Antibody Fv variants against an S24 family peptidase

Target, an S24 family peptidase: MLPEVPSYVRGGSSDDSVVTEASIATYNSKMQDYTLVDCYQVFASAGFGATVSEELKTEPMAFRTEWLKKEGLSPERLAVIRAKGDSMEPTISNNDIILVNLCNGDALRDGLYVLRIGDSLLVKRLQFDVLGGIKVISDNPGYETQVVTKDQRADVHIVGRVAWAGKKF

Starting Fv and initial reference, each chain numbered sequentially: VH: EVQLVQSGAEVKKPGASVKVSCKASGYSFSSNHIHWVRQAPGQGLEWIGGINPDSGDTIYRRKFQGRVTMTADTSTSTVYMELSSLRSEDTAVYYCARQSLYHLLYWGQGTLVTVSS VL: DVQVTQSPSSLSASVGDRVTITCRSSQSLKDFFKVIPLSWYLHKPGKAPQLLIYEASSRLSGVPDRFSGSGSGTDFTLTISSLQPEDFATYYCMQNLNGQITFGQGTKVEIK

The two are predicted to dock like this:
Amino acid sequence: MLPEVPSYVRGGSSDDSVVTEASIATYNSKMQDYTLVDCYQVFASAGFGATVSEELKTEPMAFRTEWLKKEGLSPERLAVIRAKGDSMEPTISNNDIILVNLCNGDALRDGLYVLRIGDSLLVKRLQFDVLGGIKVISDNPGYETQVVTKDQRADVHIVGRVAWAGKKF
Amino acid sequence: EVQLVQSGAEVKKPGASVKVSCKASGYSFSSNHIHWVRQAPGQGLEWIGGINPDSGDTIYRRKFQGRVTMTADTSTSTVYMELSSLRSEDTAVYYCARQSLYHLLYWGQGTLVTVSS
Amino acid sequence: DVQVTQSPSSLSASVGDRVTITCRSSQSLKDFFKVIPLSWYLHKPGKAPQLLIYEASSRLSGVPDRFSGSGSGTDFTLTISSLQPEDFATYYCMQNLNGQITFGQGTKVEIK
């Protein structure tokens, strides 16, 4: 969600009634500098086989448009979720904010991904081999690496690549 | 190799109950939901319901609520579907199928249930 | 309470024909992850149903490339580009948006 329009154009000064054209133009320019990215409460999804829908959408997050452009990120392919669990410790902690670049059939490369297996939505490190297999790696050494063979690919959905994460303390 | 193997054909009289089994192998039994789908002669595929083998939670098509019970036995990797108060319209081939993400990837061979007087 | 409706209910075609089957959902079938909970199945008498297409357009490994799926939102299509003798069967779309599965009525593809 974009920030609400500021109401303190010097309201407490002797000049409460004056809003200049330059002041308005500056405000409008700053709002064009930001892109809203939808946030989803995916961990509150209804149980049995539930999809992530518009009803799970929460307040959006604003990102600087120039920064998204610099990072090669298209707003229509972005979403924000919260990490759950500790399988990616210390790389990603419980309740970290994750900016996801949603996959759309693009060639995949090694990296951090959000993926879905059964009812589980997971953040994992993926390693792709030339024969079509995928190593599913948890950065927490308390978790075992799993392998998805080419024949098992219909059991796994790769949702998107983790582009950025923010820690909450 | 993922396999779902169902129990054999059943013949029942109206008013009776039938319990069909579906034994799973080749994957972690509790990791995926199992659904039951039937096809009566001359009819399309009809979803009956599903079970989460890990939690025991079930979801049934409204039409079957009150007549169907699905259970899972993790020690034998087997799901059961019991349909009570049978009628001739319940004559069908009953399939179990394992859900992957949102699709039914592996299917059992089917169990013919015949309800006749 | 999501319903899916197939069209046509039956069709006659010859080997080599292009066949198109449509599936319309009463609600948009899309989640935040762009996953489309719509799949297509082939069913022949005496055999278990077989998954052909999942997530609207992903072809299952081993399914011939003459089968393709497309669509998003509420309108979906299964296309068989050059019908083969083994393709005479009944085809179903299926939705699983919220855990309550619905099949279309089926489309019987018969030899002309």

All structures and effects on binding described here were predicted by a model rather than measured.

(1) Light D31F, in CDR-L1, ranked lower than the reference. The aspartate had rested against target V52, whereas the phenylalanine lay against target A50 and E54, and heavy H33 lost its hydrogen bond to target D119. A bulky ring may have fitted poorly beside this target loop. The mutation was not kept.

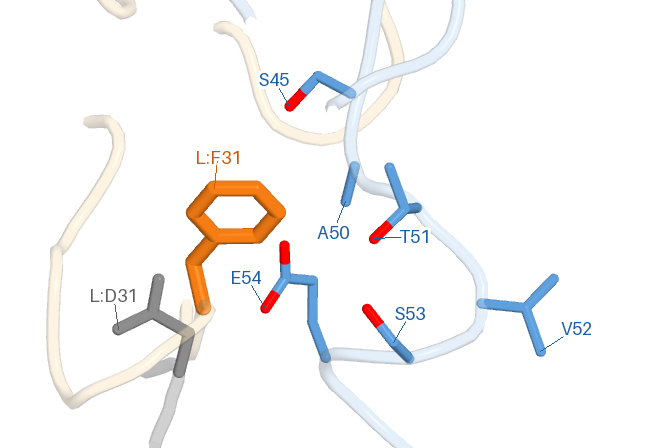
Light D31F near target A50, V52 and E54, with the old side chain gray, the new one orange and target residues blue. Only one of the repeated predictions is pictured each time, with dashes for its possible hydrogen bonds; the text goes by what most predictions agree on, which may be fewer bonds.

(2) Heavy G50R, in CDR-H2, combined with light D31N, made the design far less likely to bind, by the model. Heavy G50 had grazed target F48 and light D31 had met target V52, but the variant could not be placed reliably on the target. Arginine may have been too large for the space beside F48, although neither mutation was tested alone. Both were discarded.

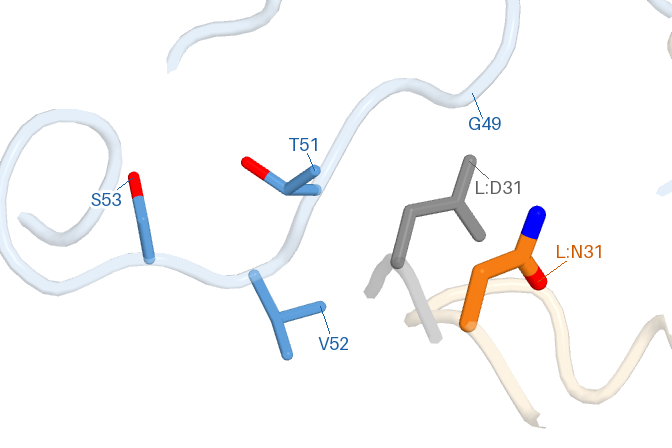
Light D31N with target G49, T51, V52 and S53.

(3) Heavy N52Q, in CDR-H2, left the ranking essentially unchanged. The asparagine had packed against target F48, while the longer glutamine only brushed F48 and target D119. Heavy S100 also lost a hydrogen bond to the backbone of target A154. These losses appeared tolerable, but the reference was retained.

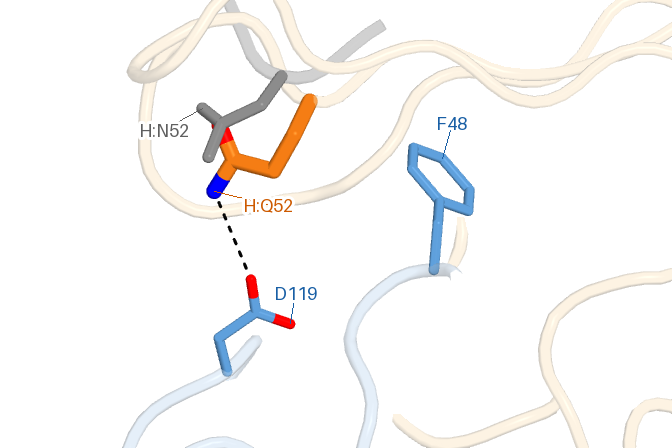
Heavy N52Q beside target F48 and D119.

(4) With light F32Q, in CDR-L1, the modelled interface improved. The phenylalanine had contacted target Y40, V42 and V52, and the glutamine kept Y40 and V52. Neighbouring light F33 gained contact with target Y40, while heavy N52 lost its packing against target F48. A slimmer, polar side chain may have let the loop settle more favorably around Y40. This design became the reference.

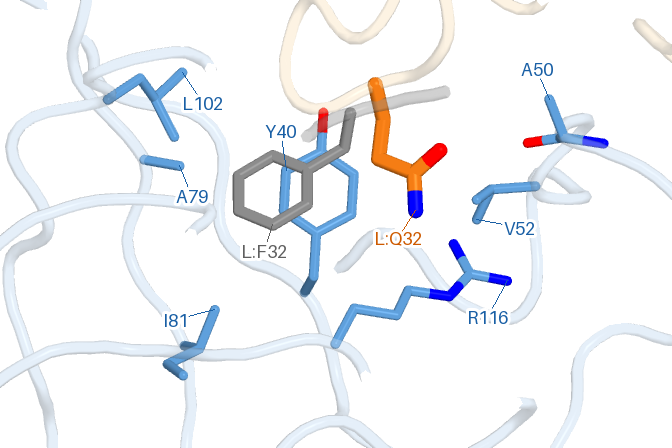
Light F32Q among target residues including Y40, A50 and V52.

(5) Heavy H33K, in CDR-H1, was expected to enhance affinity. In the reference, the histidine had simply lain against target F48. The lysine preserved that contact and added a salt bridge to target D119 and a hydrogen bond to the backbone of target G47. Lysine probably suited the site because its hydrocarbon stem can line an aromatic ring while its charged tip reaches polar partners. The mutation was carried forward.

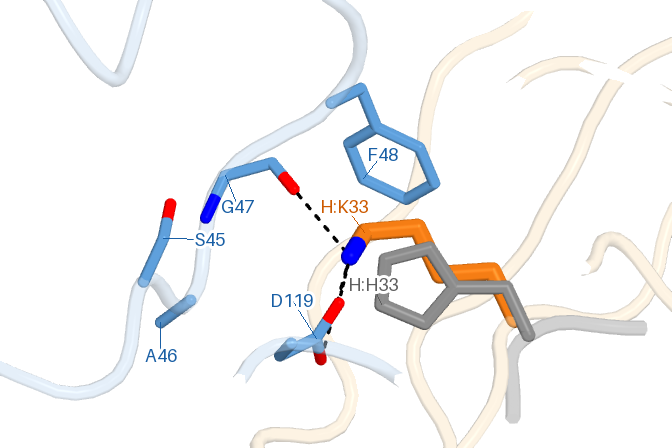
Heavy H33K with target G47, F48 and D119.

(6) Light N98D, in CDR-L3, made no appreciable difference to the ranking. Both residues only skirted the target loop from F48 to T51, so the added negative charge apparently had little to attract or repel it. Asparagine was kept.

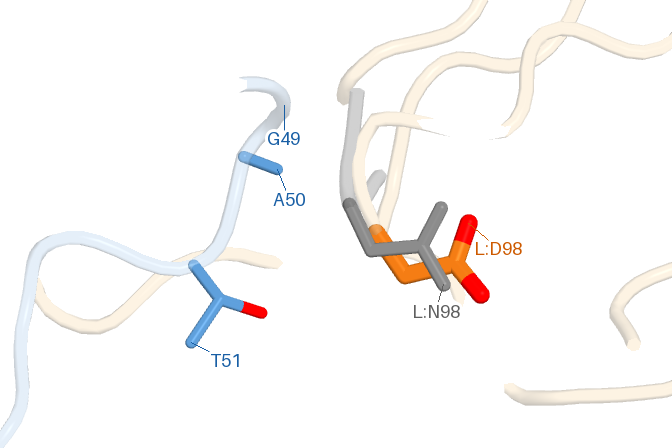
Light N98D near target G49, A50 and T51.

(7) Heavy S100D, in CDR-H3, together with light D31N, ranked far lower. In the reference, heavy S100 had packed against and hydrogen-bonded to target D155, and light D31 had formed a salt bridge with target R116. No dependable arrangement was obtained for the variant. An aspartate facing D155 would bring like charges together, and asparagine cannot form the salt bridge, so either mutation could have contributed. Light D31N was also present in design 2, but its own effect was never isolated. Neither mutation was adopted.

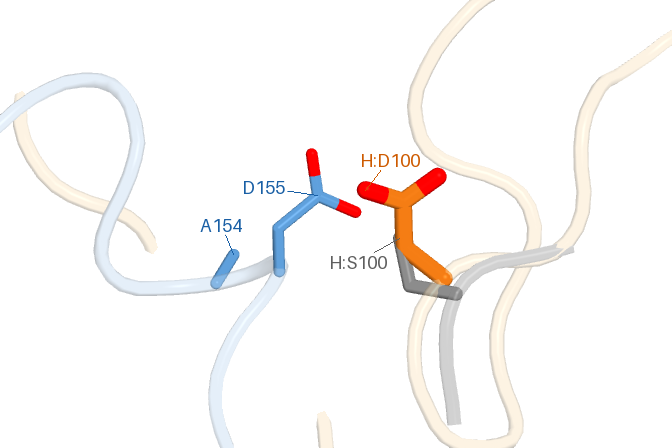
Heavy S100D near target A154 and D155, with the variant laid onto the earlier design's pose.

(8) Heavy F29L, in CDR-H1, and light P37V, in CDR-L1, gave a design more likely to bind, by the model. Neither original residue had made consistent contact with the target. Heavy L29 packed against target I117, Q152 and D155 and formed a backbone-to-backbone hydrogen bond with target G118, whereas light V37 just reached target A50. In addition, heavy S31 gained a hydrogen bond to target D119, and heavy L101 gained contacts with target D155 and V156. This pattern suggested closer seating of the heavy-chain loops, but the gain could not be assigned to either mutation alone. Both entered the reference.

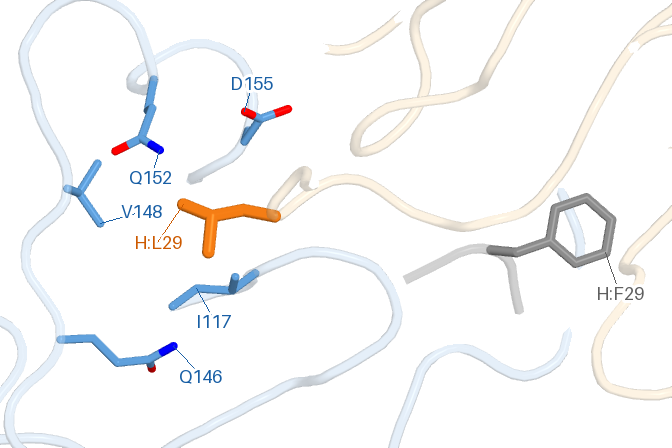
Heavy F29L near target I117, Q152 and D155, with the old binder laid onto the new pose.

(9) The modelled interface deteriorated sharply with heavy N52T. Packing against target F48 dwindled to a marginal contact, and heavy L29 lost its backbone bond to target G118 and its contacts with target Q152 and D155. New interactions of heavy H35 with F48, and of heavy R98 and Y106 with D155, did not compensate. Reduced F48 contact had been tolerated in designs 3 and 4, so a likelier explanation was that the branched threonine indirectly unseated CDR-H1. Asparagine was retained.

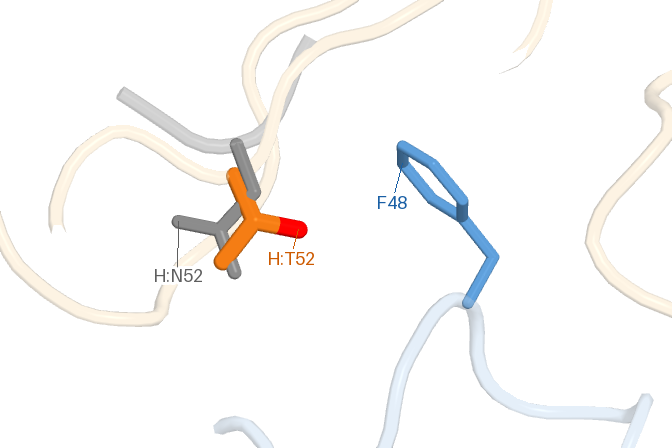
Heavy N52T beside target F48.

(10) Heavy Y102W, in CDR-H3, ranked about level with the reference. Both rings lay against target G49, A50 and R116, but tryptophan lacked the tyrosine's hydrogen bond to R116. The bond from heavy K33 to target G47 and the packing of heavy N52 against target F48 were also lost. The shared aromatic packing may have mattered more than these interactions. Tyrosine stayed in place.

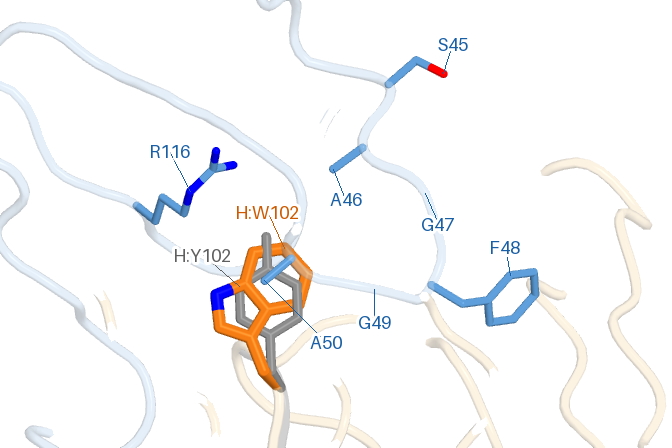
Heavy Y102W with target R116 and the target loop from S45 to A50.

(11) Light Y54P, in the framework beside CDR-L2, was expected to reduce affinity. The tyrosine had covered target A154 and hydrogen-bonded to the backbone of target R153, whereas proline made no persistent contact. Light S61 also lost its bond to target D151. Light L60 reached target A154, and hydrogen bonds formed from heavy Y106 to target D155 and from light N96 to target A50, but these apparently could not replace the tyrosine's hold on the target helix. The mutation was dropped.

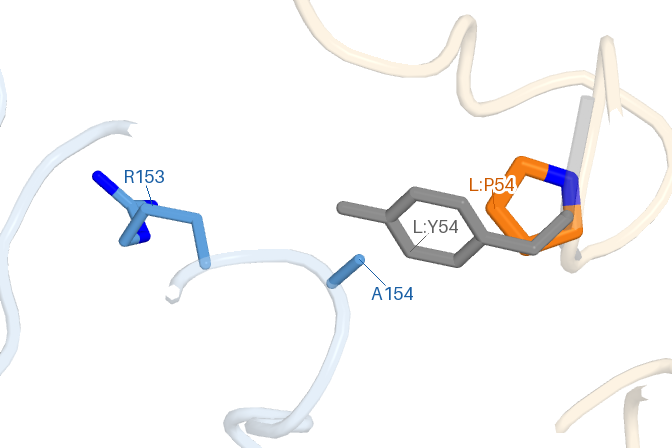
Light Y54P beside target R153 and A154.

(12) Predicted binding was much the same after heavy N32Q, in CDR-H1. Neither amide engaged the target consistently, in keeping with a neutral result, and the reference stood.

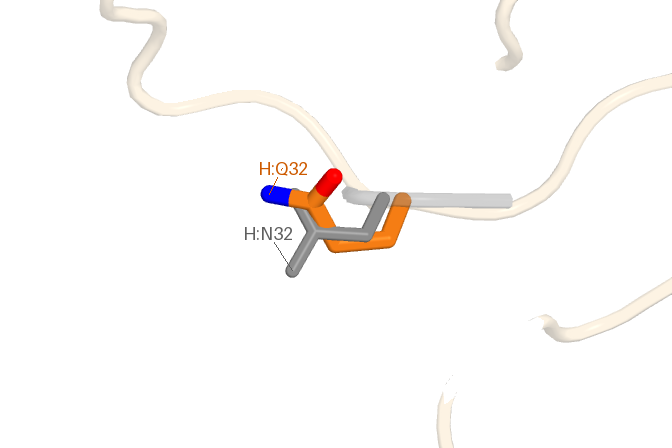
Heavy N32Q, with no target residue close enough to be drawn.

(13) Light Q32P ranked below the reference. By this stage, the glutamine had been hydrogen-bonding to the backbone of target A50 and V52 as well as packing against target Y40 and V52. Proline touched target Y40, S53 and E54 and made neither bond. Also lost were the contacts of heavy Y102 with target R116 and light F33 with target L102, and a hydrogen bond from light L97 to target T51. Proline donates no hydrogen bonds and restricts the backbone, which probably disturbed the fit of CDR-L1. Glutamine was kept.

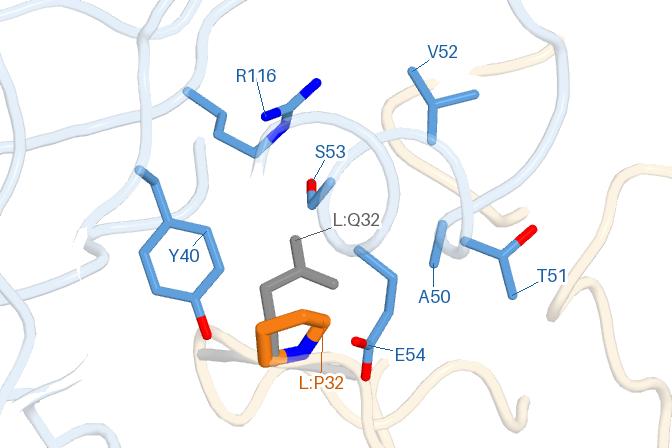
Light Q32P near target Y40, A50, V52, S53 and E54.

(14) Heavy S28G, in CDR-H1, left the modelled interface about as favorable as before. The serine had only skimmed target D155 and the glycine made no lasting contact, so little appeared to depend on this side chain. The mutation was not carried forward.

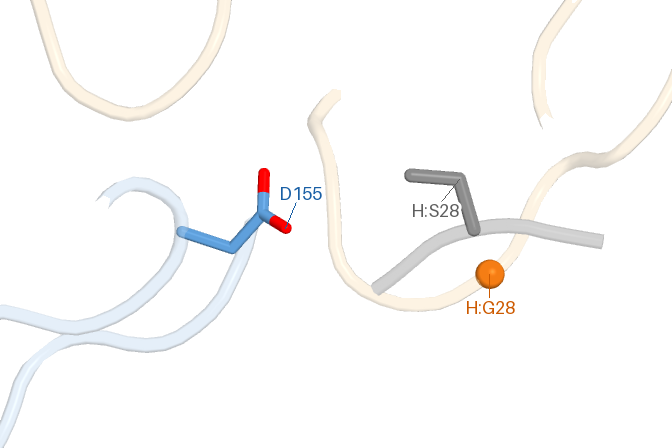
Heavy S28G near target D155.

(15) Heavy I51Y, in CDR-H2, and heavy L101Y, in CDR-H3, together made binding less likely, by the model. Heavy position 51 remained at the fringe of target F48. Heavy L101 had fitted against target R116, D155, V156 and H157, while its replacement kept only R116 and H157, adding a hydrogen bond to the latter. Heavy Y106 gained a bond to target D155, but heavy S31 lost its bond to target D119 and heavy Y102 its packing against R116. Tyrosine may have been too bulky for the leucine's site, although an effect of I51Y could not be excluded. Both were set aside.

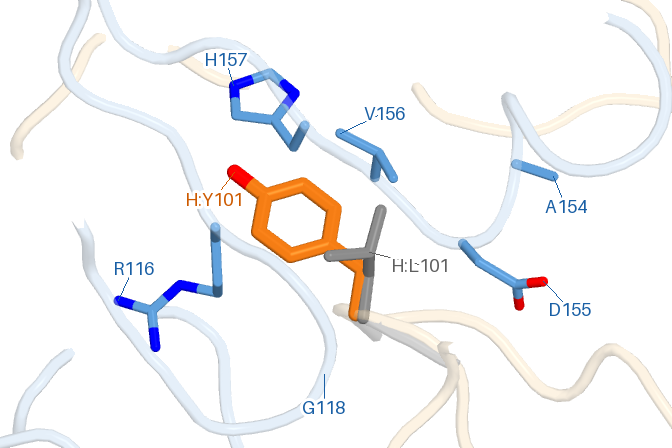
Heavy L101Y among target R116, D155, V156 and H157.

(16) Heavy N52S with light F33Q, in CDR-L1, was expected to reduce affinity greatly. Light F33 had occupied a largely hydrophobic patch formed by target Y40, A79, I81, L102, R116, L121 and V159, where glutamine offered only a hydrogen bond to R116. Heavy S52 scarcely reached target F48, and heavy L29 lost its interactions with target G118, Q152 and D155. New contacts of heavy R98 and S100 with D155, and of light S61 with target K150, did not offset this. Removing the ring was a plausible cause, but the L29 losses repeated those of design 9, so N52S may also have contributed. Neither mutation was kept.

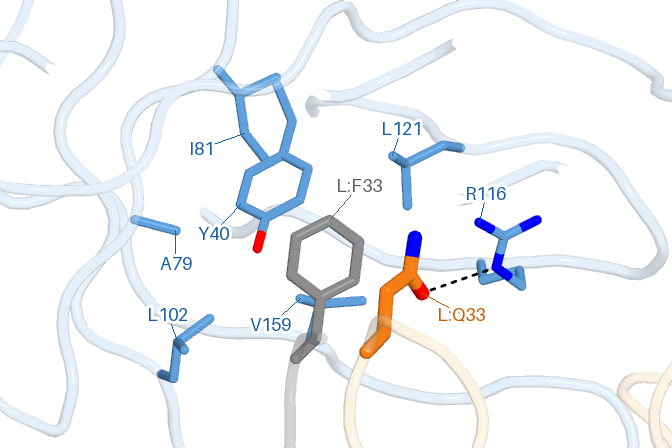
Light F33Q with target Y40, A79, I81, L102, R116, L121 and V159.

Design 8 was the best overall and ranked far higher than the starting Fv, with a confidently predicted interface. It carried heavy F29L and H33K and light F32Q and P37V.

Final sequence: VH: EVQLVQSGAEVKKPGASVKVSCKASGYSLSSNKIHWVRQAPGQGLEWIGGINPDSGDTIYRRKFQGRVTMTADTSTSTVYMELSSLRSEDTAVYYCARQSLYHLLYWGQGTLVTVSS VL: DVQVTQSPSSLSASVGDRVTITCRSSQSLKDQFKVIVLSWYLHKPGKAPQLLIYEASSRLSGVPDRFSGSGSGTDFTLTISSLQPEDFATYYCMQNLNGQITFGQGTKVEIK

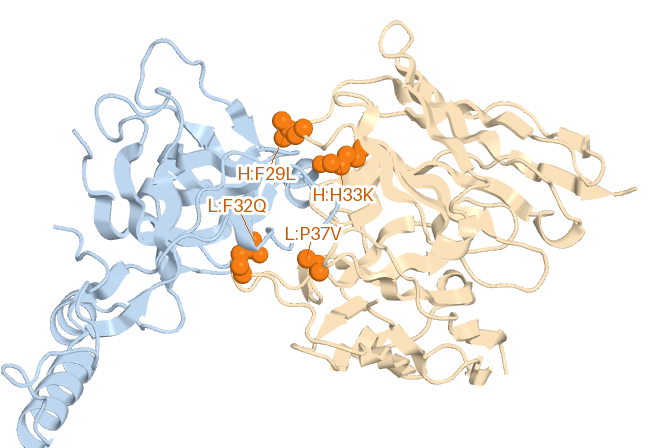
The final complex, with the target pale blue, the binder pale orange and side chains that differ from the start shown as orange spheres.

On the light chain, the predictions favored an aromatic residue at position 33 for the hydrophobic patch around target I81, L121 and V159. Next to it, glutamine at light 32, able to hydrogen-bond to the target loop backbone, was preferred over phenylalanine or proline. Tyrosine at light 54 suited the helix at target R153 and A154, and every design that replaced light D31 ranked lower.

On the heavy chain, they favored lysine at position 33, spanning target F48 and D119, and an amide at position 52. The best design also placed leucine at heavy 29 against target I117, although this was tested only alongside light V37. In CDR-H3, it held a small, neutral hydrogen-bonding residue at heavy 100 facing target D155, an aliphatic residue at heavy 101 against target R116 and H157, and a ring at heavy 102, where tyrosine and tryptophan served comparably. Heavy 28, heavy 32 and light 98 tolerated the modest changes tried.

The predictions argued against proline at light 32 or 54, phenylalanine at light 31 and threonine at heavy 52. Less certainly, because the mutations came in pairs, they also disfavored arginine at heavy 50, a negative charge at heavy 100, a bulky ring at heavy 101 and a polar residue at light 33.